Biochemist: The target is the addiction module toxin RelE, from Clostridia.
Target sequence: MKAEEWTVKFLPEALNDLLKLDRSAQKRILAAVLKLKKDPIGYGKNLGNKLGLNLSKLYKITLLSGYRIVYSVEETEVLVCIIAVGKREKERVYKNAAKRIEEFRKKNHCRTK
Starting binder sequence: SEERRLMEALDRYHDMADRLKEARRRGASPAEIRRLKRLTVSGFEEVLRRLFGGSGAYQDVLREFERAI

Predicted complex (target, then binder):
Amino acid sequence: MKAEEWTVKFLPEALNDLLKLDRSAQKRILAAVLKLKKDPIGYGKNLGNKLGLNLSKLYKITLLSGYRIVYSVEETEVLVCIIAVGKREKERVYKNAAKRIEEFRKKNHCRTK
Amino acid sequence: SEERRLMEALDRYHDMADRLKEARRRGASPAEIRRLKRLTVSGFEEVLRRLFGGSGAYQDVLREFERAI
């Protein structure tokens, strides 16, 4: 199949993560998100069962500045949902993502209409 | 390029956000604050439009942004 352009959404918590960062970090993160629209599986790495957390359907991108973008890929909807943004300090970004994915799935916030 | 246009939109939004922050710091009138807030929200909407490709799927994100600032 030829490449498709993916729809991107942010969980509200992920938007708040982004807005707390300095301006240069916001620019770098949004540039990376733009790349995810073209190939979210190719640019990212699957998280698997990191730290005993079930992150098997989540992906990450690591930026040179040490920031992580954690996102889900919903292939049926051709949708990328940004779940968490932050530095890897004490695996906090991954723990935040695990908590948020439960809420995200229940509310269907990233469902395409 | 698509990235360049996104970065330019982001720069415009940051400029408006800085103006709003400075206006609040110096105690500008409520009318000026409302005007600068509207411009800041409009600037962020432009950023979202370039990310979402004009799908219109950003309304909830924009509403949350407006509440946050």
The structures here, and every verdict on binding, come from a computer model's scoring of predicted interfaces, not from the bench. The first candidate carries p.Leu6Met, in helix 1 of the binder, + p.Phe52Leu, in the loop after helix 2. How does it fare?

Structural biologist: Predicted binding is about unchanged, so the starting design stays the incumbent. Binder Met6 touches target Leu30 and Leu34, just as Leu6 does. Leu52 keeps Phe52's contact with target Val8 but gives up the one with Lys9, and binder Glu2 loses its contact with Leu34. Both new side chains are still nonpolar, which may be why so little shifts.

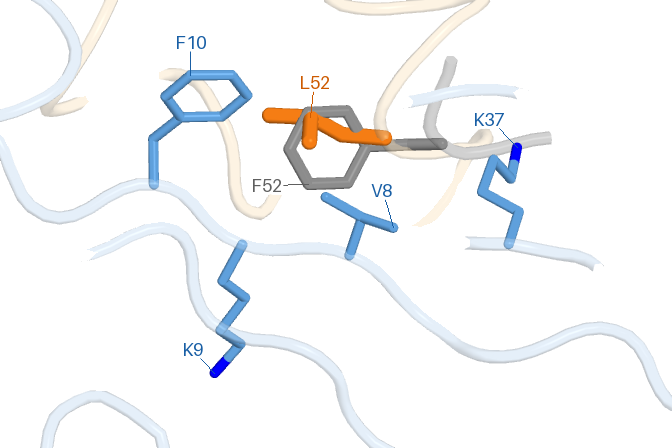
Close-up of p.Phe52Leu, with the old side chain gray, the new one orange, and target residues Val8, Lys9, Phe10 and Lys37 blue. Dashes in these pictures mark polar contacts in a single prediction; the text follows the consensus of the predictions, so the two can differ.

Biochemist: Next is p.Leu51Trp, at the end of helix 2. What does the larger aromatic do?

Structural biologist: It is predicted to weaken binding severely, and the incumbent stands. Leu51's listed contact is a hydrogen bond from its backbone to target Lys37. With Trp51 the model settles on no reliable placement, so there are no new contacts to read. Trp's size may simply be too much for this spot.

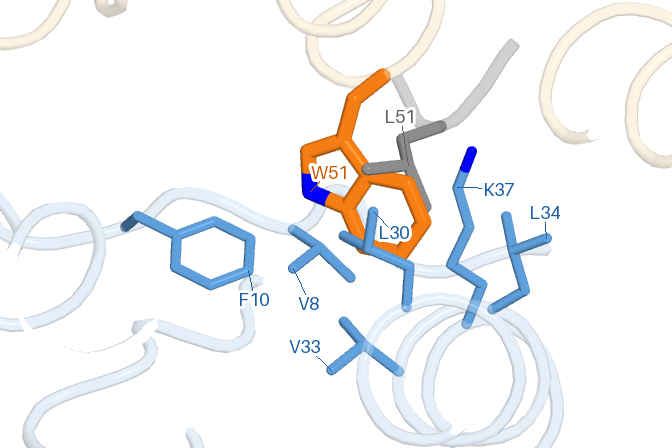
Close-up of p.Leu51Trp with target residues Val8, Phe10, Leu30, Val33, Leu34 and Lys37.

Biochemist: Now p.Leu6Met by itself, without the change at position 52?

Structural biologist: Alone, this replacement is predicted to weaken binding, and it is not kept. Leu6 rests against target Leu30 and Leu34, whereas Met6 reaches only Leu34. The lost nonpolar contact with Leu30 is a plausible reason, since Met6 holds both leucines in the first candidate.

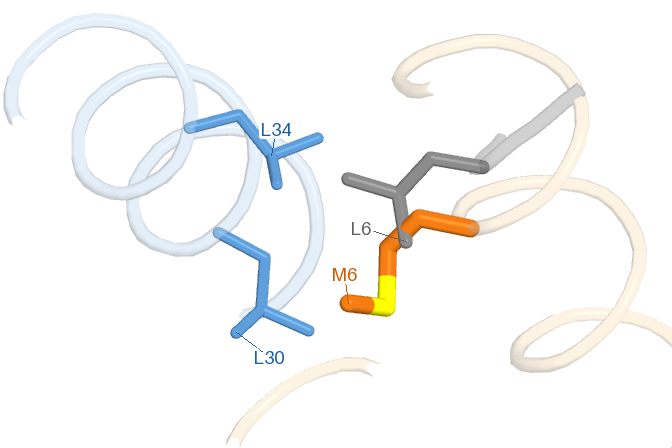
Close-up of p.Leu6Met with target residues Leu30 and Leu34.

Biochemist: One helical turn along is Met7, which lies against target Lys27 and Ala31. The candidate is p.Met7Gln.

Structural biologist: The model expects a large loss of binding, so the incumbent is unchanged. No trustworthy pose emerges for Gln7, and its contacts stay unknown. Gln is polar yet uncharged, so it probably offers less to Ala31 than Met does, without giving Lys27 a charge partner.

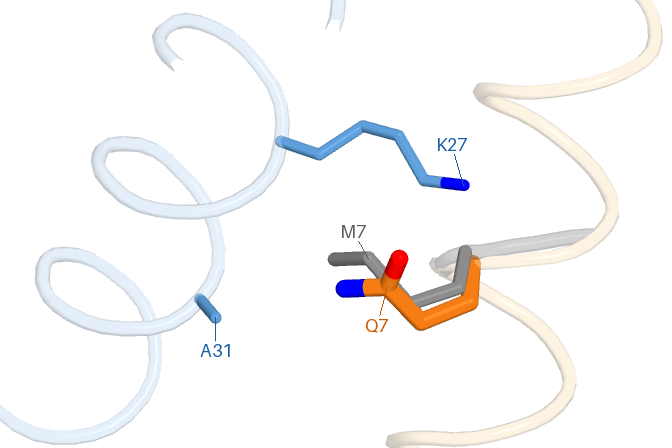
Close-up of p.Met7Gln, laid onto the earlier design's pose, with target residues Lys27 and Ala31.

Biochemist: What if position 7 becomes acidic while the histidine further along helix 1 becomes aromatic: p.Met7Glu + p.His14Phe?

Structural biologist: Predicted binding holds level, and the incumbent remains. Glu7 touches target Lys27 and forms a salt bridge with it, but leaves Ala31. His14 contacts Arg23 and Lys27, hydrogen-bonds to Gln26, and makes a backbone hydrogen bond to Arg23. Phe14 keeps that backbone bond and touches all three residues, but no longer hydrogen-bonds to Gln26. The new charge pairing may offset what Glu7 gives up, though the pair cannot be split.

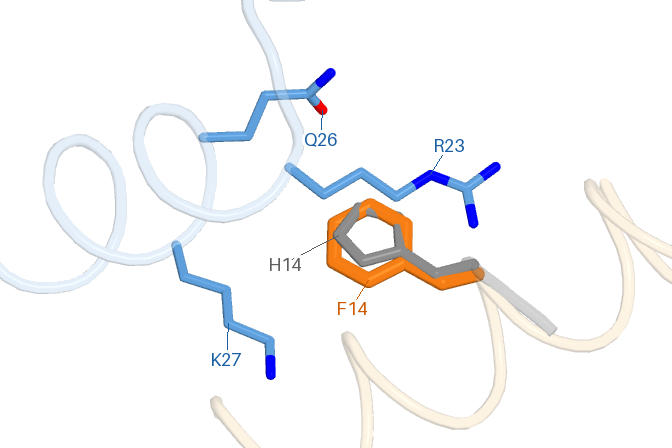
Close-up of p.His14Phe with target residues Arg23, Gln26 and Lys27.

Biochemist: The following candidate joins p.Asp11Asn, in helix 1, + p.Val47Trp, in helix 2.

Structural biologist: Binding is predicted to weaken sharply, and neither replacement is carried forward. Asp11 forms a salt bridge with target Lys27, while Val47 only grazes Leu30. The model gives no dependable pose for the pair. Asn lacks the charge needed for that salt bridge and Trp adds bulk; either could be to blame.

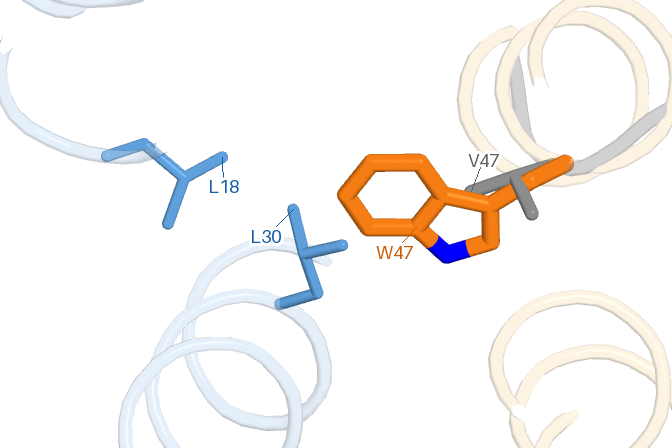
Close-up of p.Val47Trp, laid onto the earlier design's pose, with target residues Leu18 and Leu30.

Biochemist: Phe returns at position 14, this time with a smaller residue at 51: p.His14Phe + p.Leu51Val.

Structural biologist: This candidate is predicted to strengthen binding, and it becomes the incumbent. Phe14 lies against target Arg23, Gln26 and Lys27, though both of His14's hydrogen bonds are gone. Val51 gains a contact with Leu30 and keeps the backbone hydrogen bond to Lys37. The added nonpolar contact may help, but the two effects are not separated.

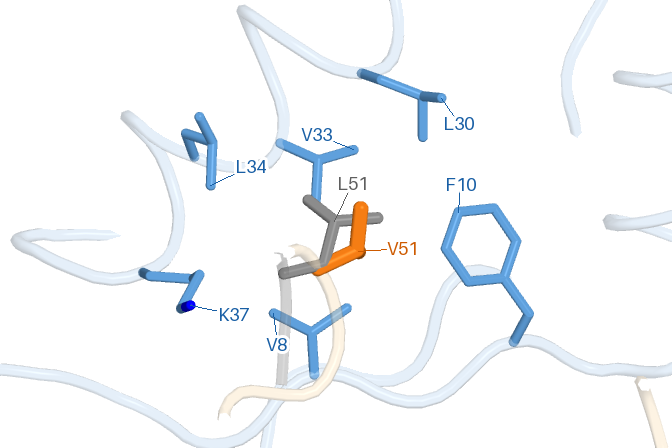
Close-up of p.Leu51Val with target residues Val8, Phe10, Leu30, Val33, Leu34 and Lys37.

Biochemist: With target Arg23 and Lys27 so near, an acid at 14 is worth asking about. The candidate is p.Phe14Glu + p.Phe44Met, the second in helix 2.

Structural biologist: The prediction is a steep loss of binding, so the incumbent holds. Phe14 covers Arg23, Gln26 and Lys27, and Phe44 sits on target Leu15 and Leu19. No reliable pose is found for the double change. Losing an aromatic surface at 14 may cost more than a negative charge returns, but position 44 changes too.

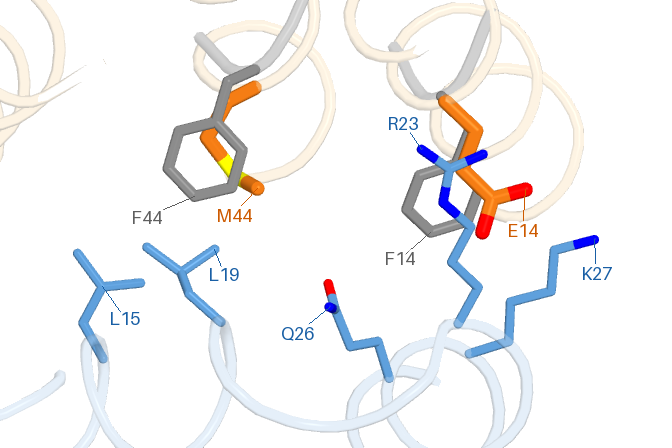
Close-up of p.Phe14Glu + p.Phe44Met, laid onto the earlier design's pose, with target residues Leu15, Leu19, Arg23, Gln26 and Lys27.

Biochemist: Next, p.Leu10Gly in helix 1 + p.Val51Ile. Leu10 covers target Lys27 and Leu30.

Structural biologist: Binding is predicted to weaken greatly, and the incumbent stays. Gly10 has no steady contact with the target. Ile51 touches Leu30, adds Val8 and keeps its backbone hydrogen bond to Lys37, while binder Glu2 gains a salt bridge with Lys38. Those gains do not rescue the candidate. The likeliest reason is that glycine has no side chain to cover the target, though the pair is tested only together.

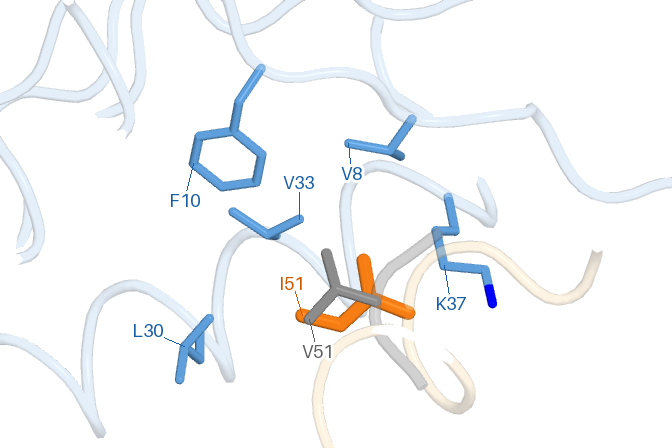
Close-up of p.Val51Ile with target residues Val8, Phe10, Leu30, Val33 and Lys37.

Biochemist: And the opposite extreme at that position, p.Leu10Trp + p.Val61Leu? Val61 is in helix 3, against target Leu15.

Structural biologist: Again the computed effect is a large weakening, and nothing is kept. The model cannot place this interface with confidence, so neither new side chain can be assigned contacts. Trp10 may be too bulky, but Leu61 cannot be cleared.

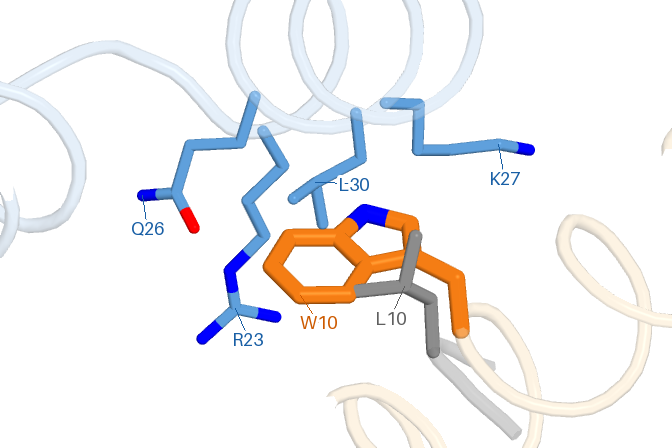
Close-up of p.Leu10Trp with target residues Arg23, Gln26, Lys27 and Leu30.

Biochemist: Then p.Phe14Glu alone, leaving Phe44 in place?

Structural biologist: On its own it is predicted to weaken binding drastically, and the incumbent is retained. So Glu14 is enough to do the damage, whatever Met44 does. The pose is again unreliable. Glu14 gives up the aromatic surface over target Arg23, Gln26 and Lys27, and opposite charge nearby evidently doesn't make up for it in the model.

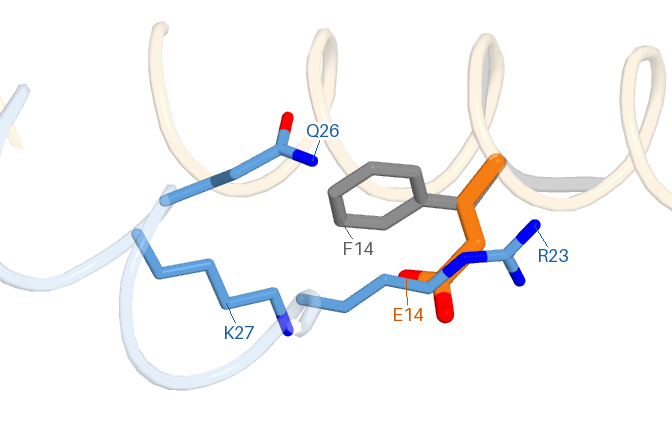
Close-up of p.Phe14Glu, laid onto the earlier design's pose, with target residues Arg23, Gln26 and Lys27.

Biochemist: Helix 3 next: p.Ala57Gln, where the alanine touches target Lys9.

Structural biologist: Little changes in the predicted binding, and the incumbent stays. Gln57 merely skims target Thr7 and Lys9. Its longer polar side chain makes no firm new contact, which fits a neutral result.

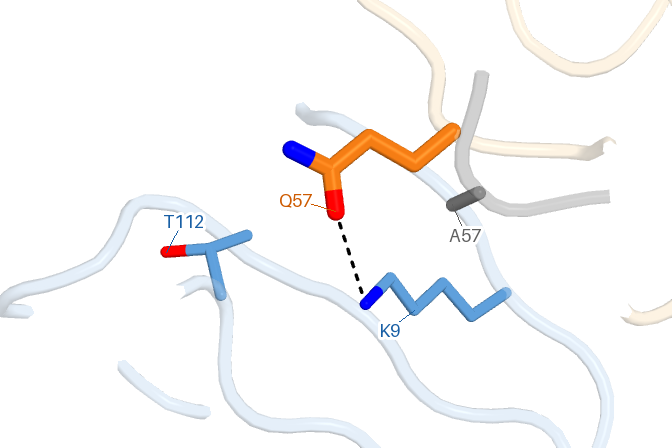
Close-up of p.Ala57Gln with target residues Lys9 and Thr112.

Biochemist: Now p.Leu6Ser + p.Phe52Trp. In the incumbent, Phe52 contacts target Val8 and Phe10.

Structural biologist: Binding is predicted to weaken heavily, so the candidate is dropped. Trp52 looks productive: it touches Val8, Lys9 and Phe10, and its side chain hydrogen-bonds to the backbone of Val8. But Ser6 only grazes target Leu34, Glu2 loses Leu34, and Val51 trades Leu30 for Leu34. Small, polar Ser probably suits the leucines poorly, though Trp52 may contribute.

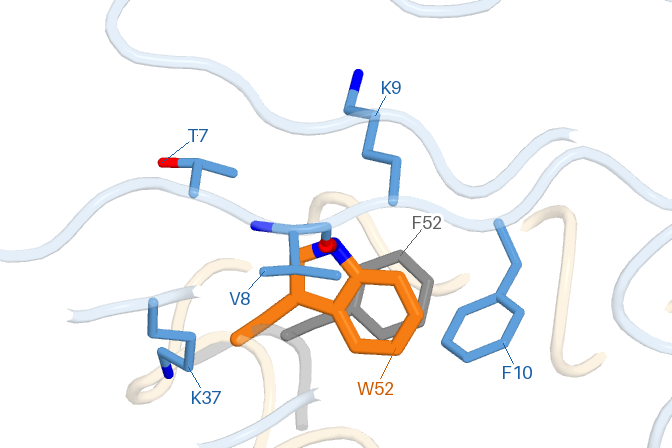
Close-up of p.Phe52Trp with target residues Thr7, Val8, Lys9, Phe10 and Lys37.

Biochemist: Back to helix 2, with p.Phe44Leu on its own.

Structural biologist: This one is predicted to strengthen binding, and it becomes the incumbent. The contacts don't explain why: Leu44 keeps target Leu19 but loses Leu15, and binder Phe65 loses its own contact with Leu19.

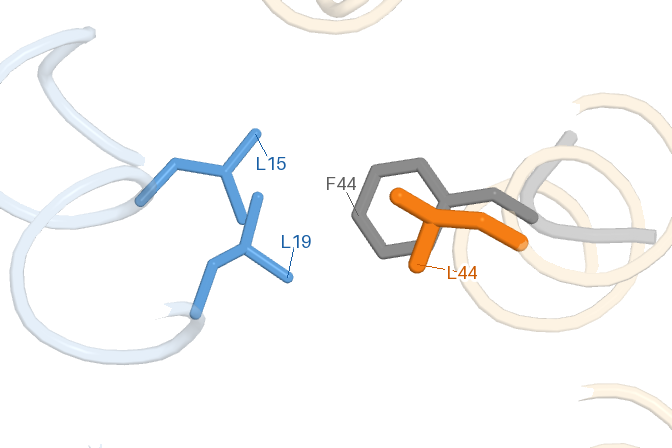
Close-up of p.Phe44Leu with target residues Leu15 and Leu19.

Biochemist: Position 51 comes up again, now as p.Val51Phe.

Structural biologist: Stronger binding is predicted, and Phe51 joins the incumbent. It contacts target Leu34 and keeps the backbone hydrogen bond to Lys37. Neighboring Phe52 gains Leu30, Val33 and Leu34 while leaving Lys9. A larger aromatic side chain probably helps cover this nonpolar patch.

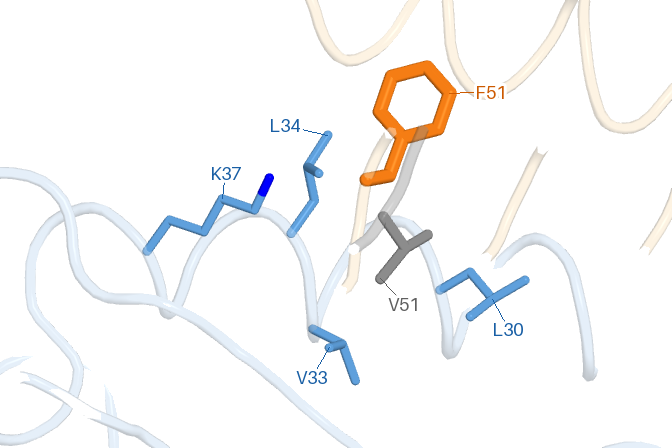
Close-up of p.Val51Phe with target residues Leu30, Val33, Leu34 and Lys37.

Biochemist: Two polar changes together: p.Leu44Asn + p.Val61Asp. Val61 now touches target Pro12, Leu15 and Asn16.

Structural biologist: The model predicts much weaker binding, and the incumbent stands. Asn44 only brushes Leu19, and Asp61 keeps Pro12 and Leu15 but not Asn16. Elsewhere, Leu6 loses Leu34, Met7 loses Ala31 and Tyr58 loses Leu15, while Phe14 gains Gln26. Polar and charged groups likely suit this nonpolar surface badly, but the shares of blame are unknown.

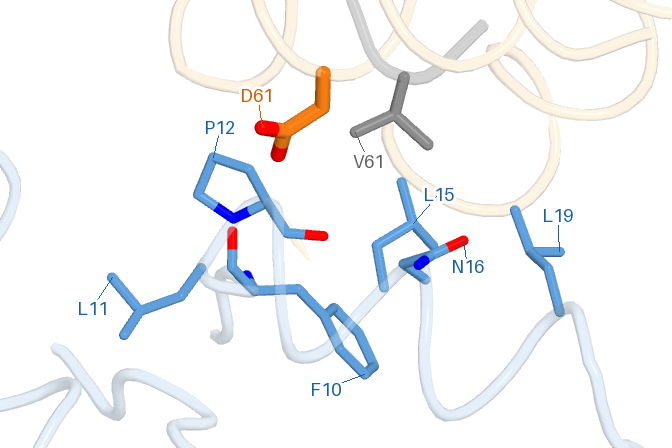
Close-up of p.Val61Asp with target residues Phe10, Leu11, Pro12, Leu15, Asn16 and Leu19.

Biochemist: What about the gentle-looking p.Leu6Ile?

Structural biologist: It is predicted to weaken binding by a wide margin, and it is not kept. Ile6 holds target Leu34 but loses Leu30. Glu2 loses both its contact with Leu34 and its salt bridge with Lys37. New contacts from Glu3 to Leu34, and from Met7 and Phe51 to Leu30, don't compensate. Size and polarity barely differ, so the lost contacts are the better clue.

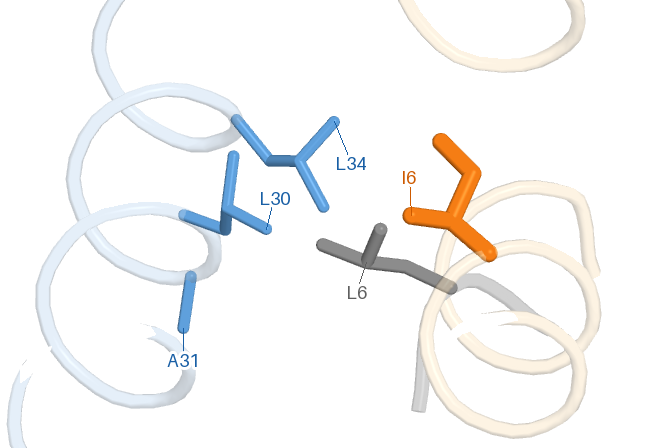
Close-up of p.Leu6Ile with target residues Leu30, Ala31 and Leu34.

Biochemist: And p.Leu6Met once more, now in the current background?

Structural biologist: Predicted binding is essentially unchanged, so Leu6 stays. Met6 keeps both Leu30 and Leu34 here, and binder Gly53 gains a backbone-to-backbone hydrogen bond with target Val8. Retaining both leucine contacts may explain the milder result than in the starting background.

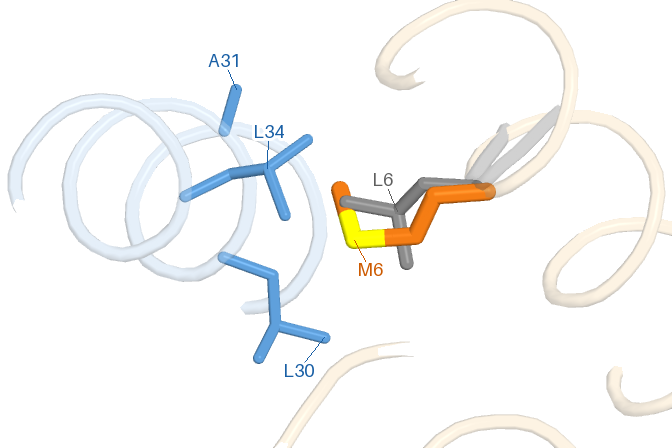
Close-up of p.Leu6Met with target residues Leu30, Ala31 and Leu34.

Biochemist: Which design finishes best?

Structural biologist: The incumbent with Phe51. Relative to the start it carries p.His14Phe + p.Phe44Leu + p.Leu51Phe, and it is predicted to bind far more strongly.
Final binder sequence: SEERRLMEALDRYFDMADRLKEARRRGASPAEIRRLKRLTVSGLEEVLRRFFGGSGAYQDVLREFERAI

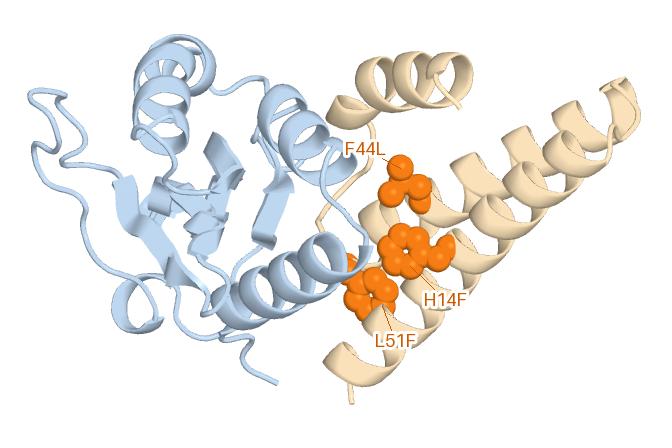
The whole final complex, with the target pale blue, the binder pale orange, and the side chains that differ from the start shown as orange spheres.

Biochemist: So what does this target want from a binder?

Structural biologist: The predictions favor a nonpolar face with acids at its edge. Position 6 wants Leu, touching both Leu30 and Leu34; Met is tolerated in some backgrounds, and Ile is poor. Position 7 favors Met over Gln, while Glu is tolerated alongside Phe14. Leu suits position 10, where Gly and Trp both fail, though only in pairs. Phe is favored at 14 over Glu, despite the basic neighbors. In helix 2, Leu does well at 44, and Phe at 51, where Trp fails in the starting background. Phe52 covers Phe10, Leu30, Val33 and Leu34, and Val61 meets Pro12, Leu15 and Asn16. Asp11 and Asp18 pair with Lys27 and Arg23; removing the charge at 11 is risky, though tested only beside Trp47, and 18 is untested. What the predictions advise against is polar groups facing the leucines, and oversized side chains where the fit is close.